A protein surface that mixes charged, polar and greasy side chains poses a chemical problem: a binder must cover the greasy parts without stranding charges away from water. The site here, a patch of strands and loops on 5-hydroxyisourate hydrolase from Pseudomonadota, is such a surface, and the binder is an antibody Fv.

Target sequence: MGKLTTHVLDTARGKPANGVKVSLYRIDEEGLHPLATTITNNDGRTDSPLIEEGLLTSGQYQLVFATASYFRNTNTPLETLPFLDEIVIRFGVSDHNQHYHVPLLVSPYGYSTYRGS

Starting design: VH: QVQLVQSGAEVKKPGASVKVSCKASGYGSPSSYIHWVRQAPGQGLEWMGYIDLKEGGAKYNEKFRGKATMTSDTSASTAYMELSSLRSDDTAVYYCARLLFGKGSFAYWGQGTTVTVSS VL: DIVMTQSPSTLSASVGDRVTITCKASQDIFDDFAWYQQKPGKAPKLLISDASTLQSGVPSRFSGSGSGTEFTLTISSLQPDDFATYFCQQYFSMPWTFGQGTKLEIK

All structures and binding outcomes here are computed, and none has been checked by experiment. Numbering runs sequentially along each chain. Each design is built on and compared with the reference, the best design so far, which is initially the starting one.

The binder is altered by D to G at light-chain position 32 and F to L at light-chain position 92. Its predicted grip loosens. In the reference, D32 in CDR-L1 forms a salt bridge with target K21, while F92 in CDR-L3 lies against target K21, T37, T38 and I39. The variant cannot be placed reliably; losing the charge, the ring or both may be responsible.

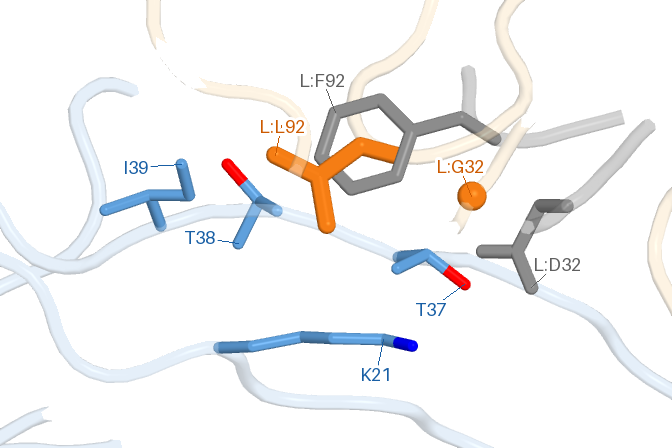
Light-chain D to G at 32 and F to L at 92, with old side chains gray, new ones orange, and target K21, T37, T38 and I39 blue. These views use one predicted model apiece and draw its polar contacts as dashes; some don't hold up in repeat predictions, and the text doesn't count them.

Substituting K to G at heavy-chain position 103 seems to hurt predicted binding. This CDR-H3 lysine only grazes target P34, and the variant has no dependable pose, so contacts do not explain the result. Glycine may make the loop too flexible.

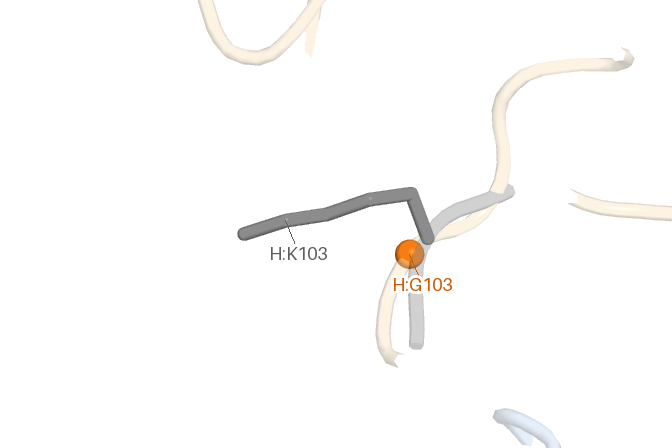
Heavy-chain K to G at 103, with no target residue near enough to draw.

With P to T at heavy-chain position 30 and Y to A at heavy-chain position 33, modelled binding suffers. In the reference's CDR-H1, P30 brushes target E30 and G31, and Y33 rests on target H33. The variant's placement is uncertain. Removing the ring is a plausible cause, though the two substitutions are not separated.

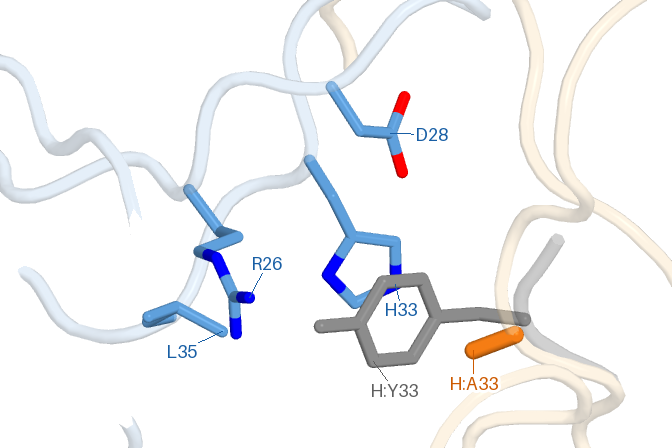
Heavy-chain Y to A at 33, laid onto the reference pose beside target R26, D28, H33 and L35.

In this model, P to S at heavy-chain position 30 with S to H at heavy-chain position 32 appears to leave the binder better at binding. S30 lightly touches target D28 and E30. Position 32 trades a backbone hydrogen bond to target E30 for glancing contact with target D28 and E29. Elsewhere, heavy-chain E55 gains a salt bridge to target R26, so the benefit may be indirect. This design becomes the reference.

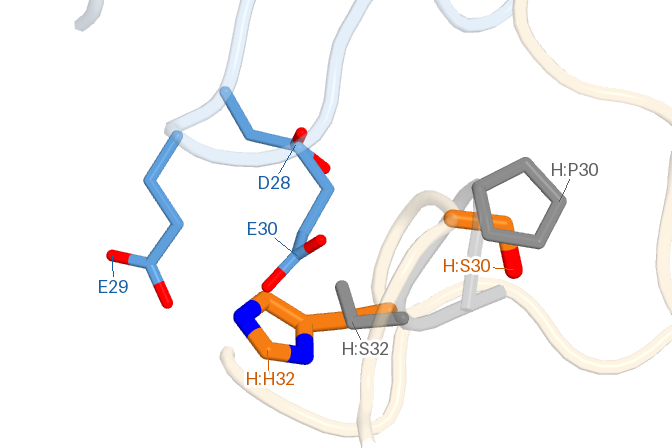
Heavy-chain P to S at 30 and S to H at 32, with target D28, E29 and E30.

The Y to K change at heavy-chain position 50 seems to hurt predicted binding badly. The CDR-H2 tyrosine lies against target H33, whereas the lysine variant finds no reliable pose. A flexible, charged chain is probably a poor replacement for a flat ring here.

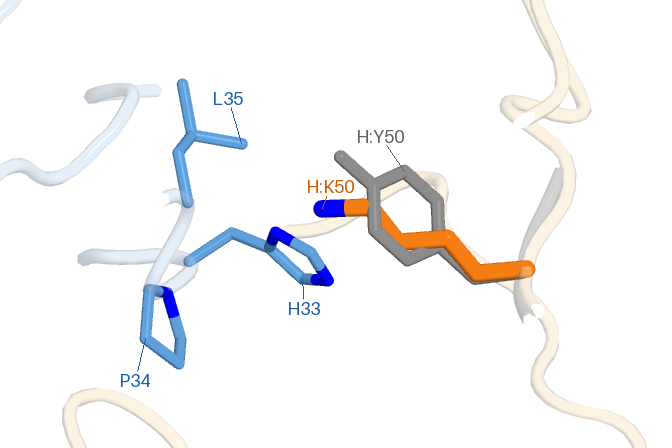
Heavy-chain Y to K at 50, laid onto the reference pose beside target H33, P34 and L35.

The likely effect of W to I at light-chain position 96 is that predicted binding gets much weaker. This CDR-L3 tryptophan sits against target P34, and aromatic faces generally pair well with proline rings. Isoleucine offers no such face, and the variant cannot be positioned with confidence.

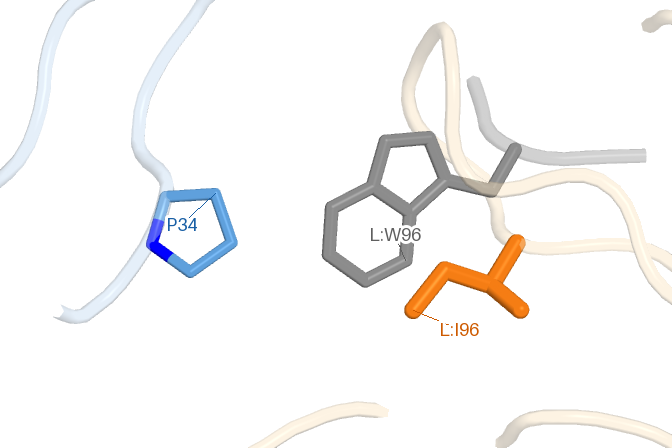
Light-chain W to I at 96, with target P34.

The binder is altered by G to I at heavy-chain position 57 and D to Y at light-chain position 32. Its computed grip tightens. Where glycine had no consistent contact, I57 in CDR-H2 meets target L55. Y32 gives up the salt bridge to target K21, but hydrogen-bonds to target K21 and S23 and lies against target K21 and T37. The salt bridge to target R26 passes from heavy-chain E55 to D52, and light-chain F92 loses a backbone hydrogen bond to target T37. Either substitution could help by burying more surface, and both enter the reference.

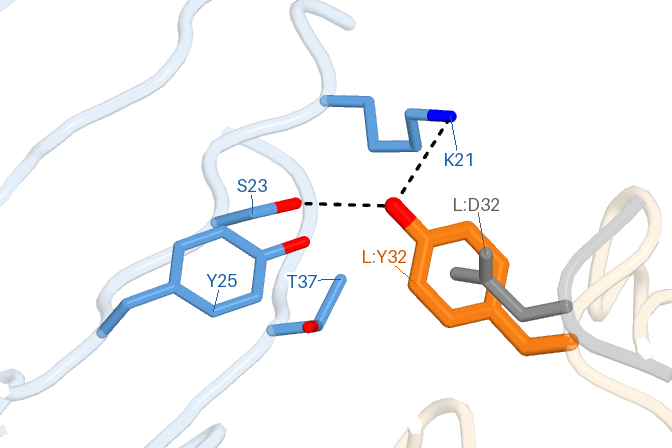
Light-chain D to Y at 32, with target K21, S23, Y25 and T37.

Substituting Y to L at heavy-chain position 50 and M to V at light-chain position 94 seems to hurt modelled binding severely. The ring against target H33 goes, along with a methionine that skims target P34 and L35, and no trustworthy pose emerges. Greasiness alone may not suffice at position 50, although valine could share the blame.

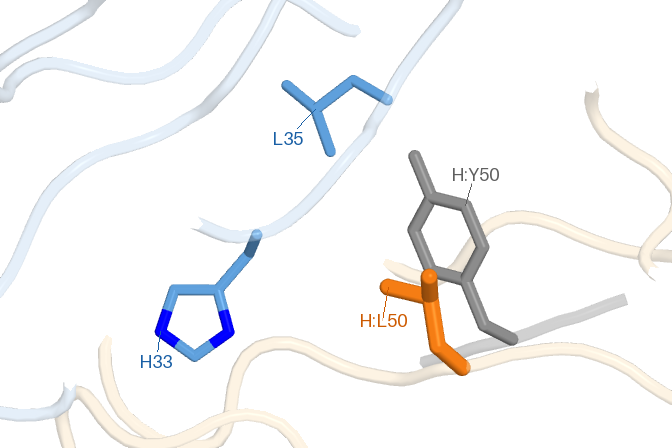
Heavy-chain Y to L at 50, with target H33 and L35.

With W to F at light-chain position 96, predicted binding suffers greatly. Phenylalanine keeps an aromatic face that could meet target P34, yet this variant also lacks a reliable placement. Taken with the isoleucine result, this suggests that tryptophan's size and shape matter.

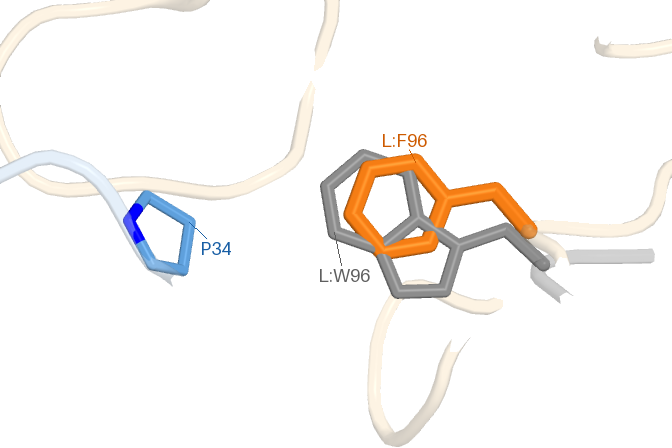
Light-chain W to F at 96, with target P34.

In this model, D to L at heavy-chain position 52 appears to improve binding. This CDR-H2 position exchanges its salt bridge with target R26 for packing against target T57. Heavy-chain Y33 gains contact with target L35, and heavy-chain K59 with target L55, while heavy-chain Y50 loses its packing against target H33. Burying a charge means stripping away its water, a cost the salt bridge may not have repaid. The reference now carries L52.

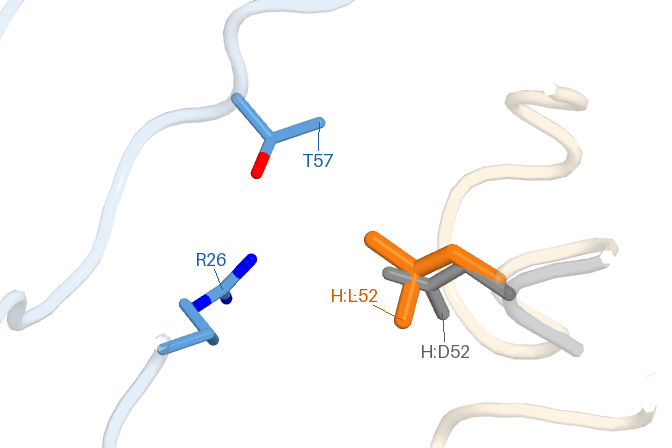
Heavy-chain D to L at 52, with target R26 and T57.

The F to P change at heavy-chain position 101 seems to help predicted binding. Phenylalanine leans on target E30, whereas proline only grazes target E30 and L32, and heavy-chain K59 loses its contact with target L55. These thinner contacts do not explain the gain; proline may hold CDR-H3 in a suitable shape. The substitution is carried forward.

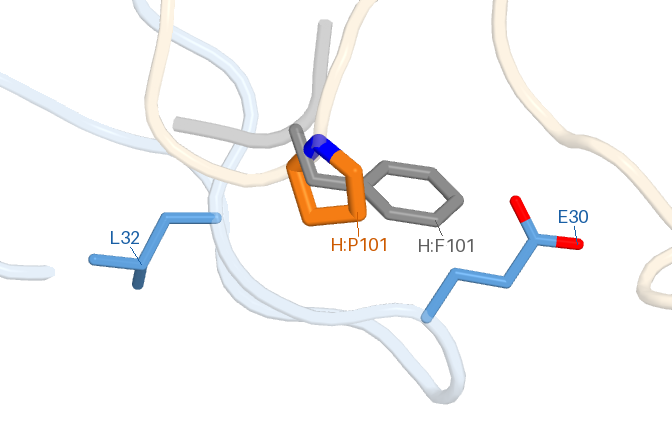
Heavy-chain F to P at 101, with target E30 and L32.

The expected effect of G to R at heavy-chain position 28 and G to Y at heavy-chain position 102 is weaker binding. R28 turns a faint contact with target E30 into a backbone hydrogen bond. Y102 keeps glycine's backbone-to-backbone hydrogen bond with target L32 and adds packing there, but heavy-chain H32 no longer rests against target D28. The added bulk may disturb the loops enough to outweigh the new contacts, and the reference stays.

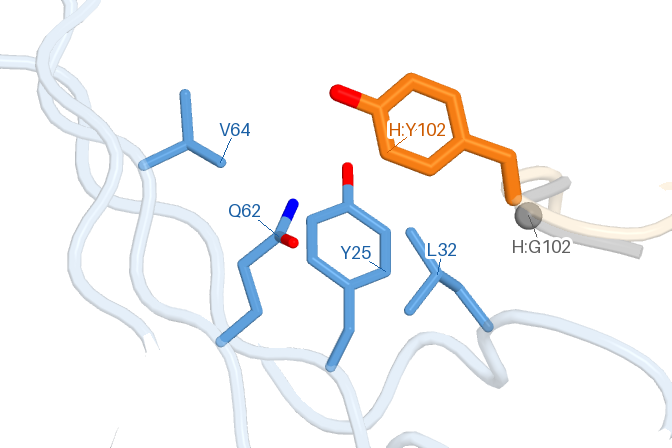
Heavy-chain G to Y at 102, with target Y25, L32, Q62 and V64.

The binder is altered by Y to H at heavy-chain position 27 and L to Y at heavy-chain position 99. Its predicted grip loosens sharply. Position 27 loses a marginal contact with target E30. Y99 covers target H33 and P34 as leucine does, and adds a hydrogen bond to that histidine. However, light-chain W96 loses its packing with target P34, as does heavy-chain H32 with target D28. Tyrosine may crowd the interface, though its effect is not isolated.

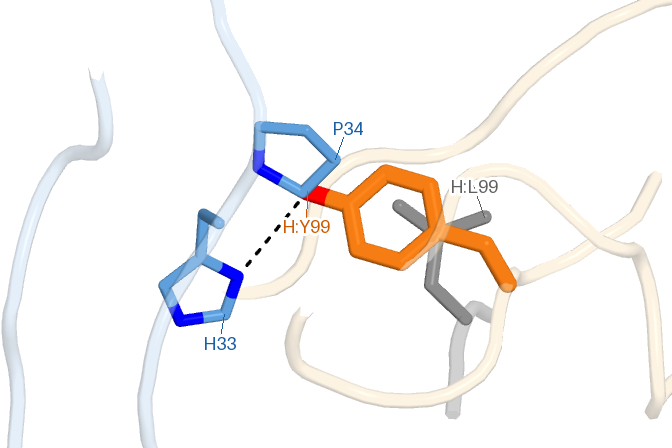
Heavy-chain L to Y at 99, with target H33 and P34.

Substituting H to S at heavy-chain position 35 and Y to F at heavy-chain position 50 seems to hurt computed binding greatly. Both original residues engage target H33, the histidine by a hydrogen bond and the tyrosine by packing. The variant has no convincing pose, and the loss could reflect the missing imidazole, the missing tyrosine hydroxyl or both.

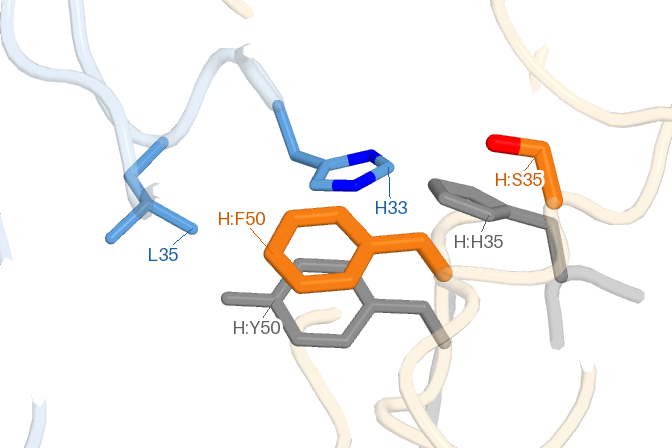
Heavy-chain H to S at 35 and Y to F at 50, with target H33 and L35.

The best design overall carries heavy-chain S30, H32, L52, I57 and P101 with light-chain Y32, and is predicted to bind far better than the start.

Final design: VH: QVQLVQSGAEVKKPGASVKVSCKASGYGSSSHYIHWVRQAPGQGLEWMGYILLKEGIAKYNEKFRGKATMTSDTSASTAYMELSSLRSDDTAVYYCARLLPGKGSFAYWGQGTTVTVSS VL: DIVMTQSPSTLSASVGDRVTITCKASQDIFDYFAWYQQKPGKAPKLLISDASTLQSGVPSRFSGSGSGTEFTLTISSLQPDDFATYFCQQYFSMPWTFGQGTKLEIK

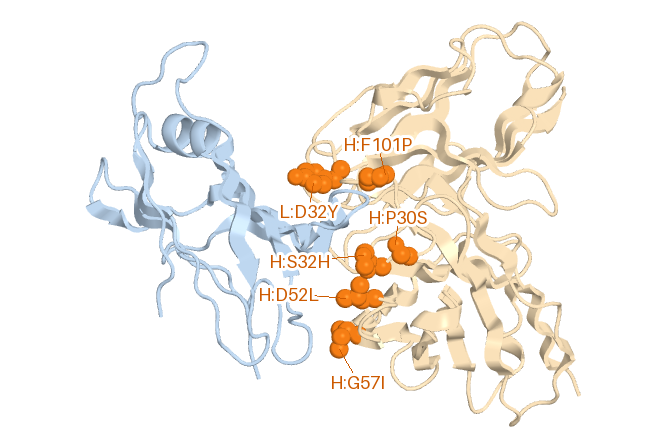
The whole final complex, with the target pale blue, the binder pale orange and side chains that differ from the start as orange spheres.

The predictions favor a close fit around target H33 and P34, supplied by tryptophan at light-chain 96 and, on the heavy chain, tyrosines at 33 and 50, a hydrogen-bonding histidine at 35 and leucine at 99. Only positions 50 and 96 in this group are tested alone, so the evidence is firmest there.

On one flank, they favor hydrophobic side chains at heavy-chain 52 and 57 against target L55 and T57. On the other, light-chain aromatics at 30, 32 and 92 surround target K21, with Y32 also hydrogen-bonding to it and to target S23. In the preferred CDR-H3, R98 forms a salt bridge with target E30, proline sits at 101, G102 bonds to the backbone of target L32, and K103 is retained.

The predictions argue against shrinking the central aromatics, placing glycine at heavy-chain 103 and, less certainly, enlarging heavy-chain 99 or 102. An extra hydrogen bond or salt bridge appears to count for less on this target than well-fitted packing.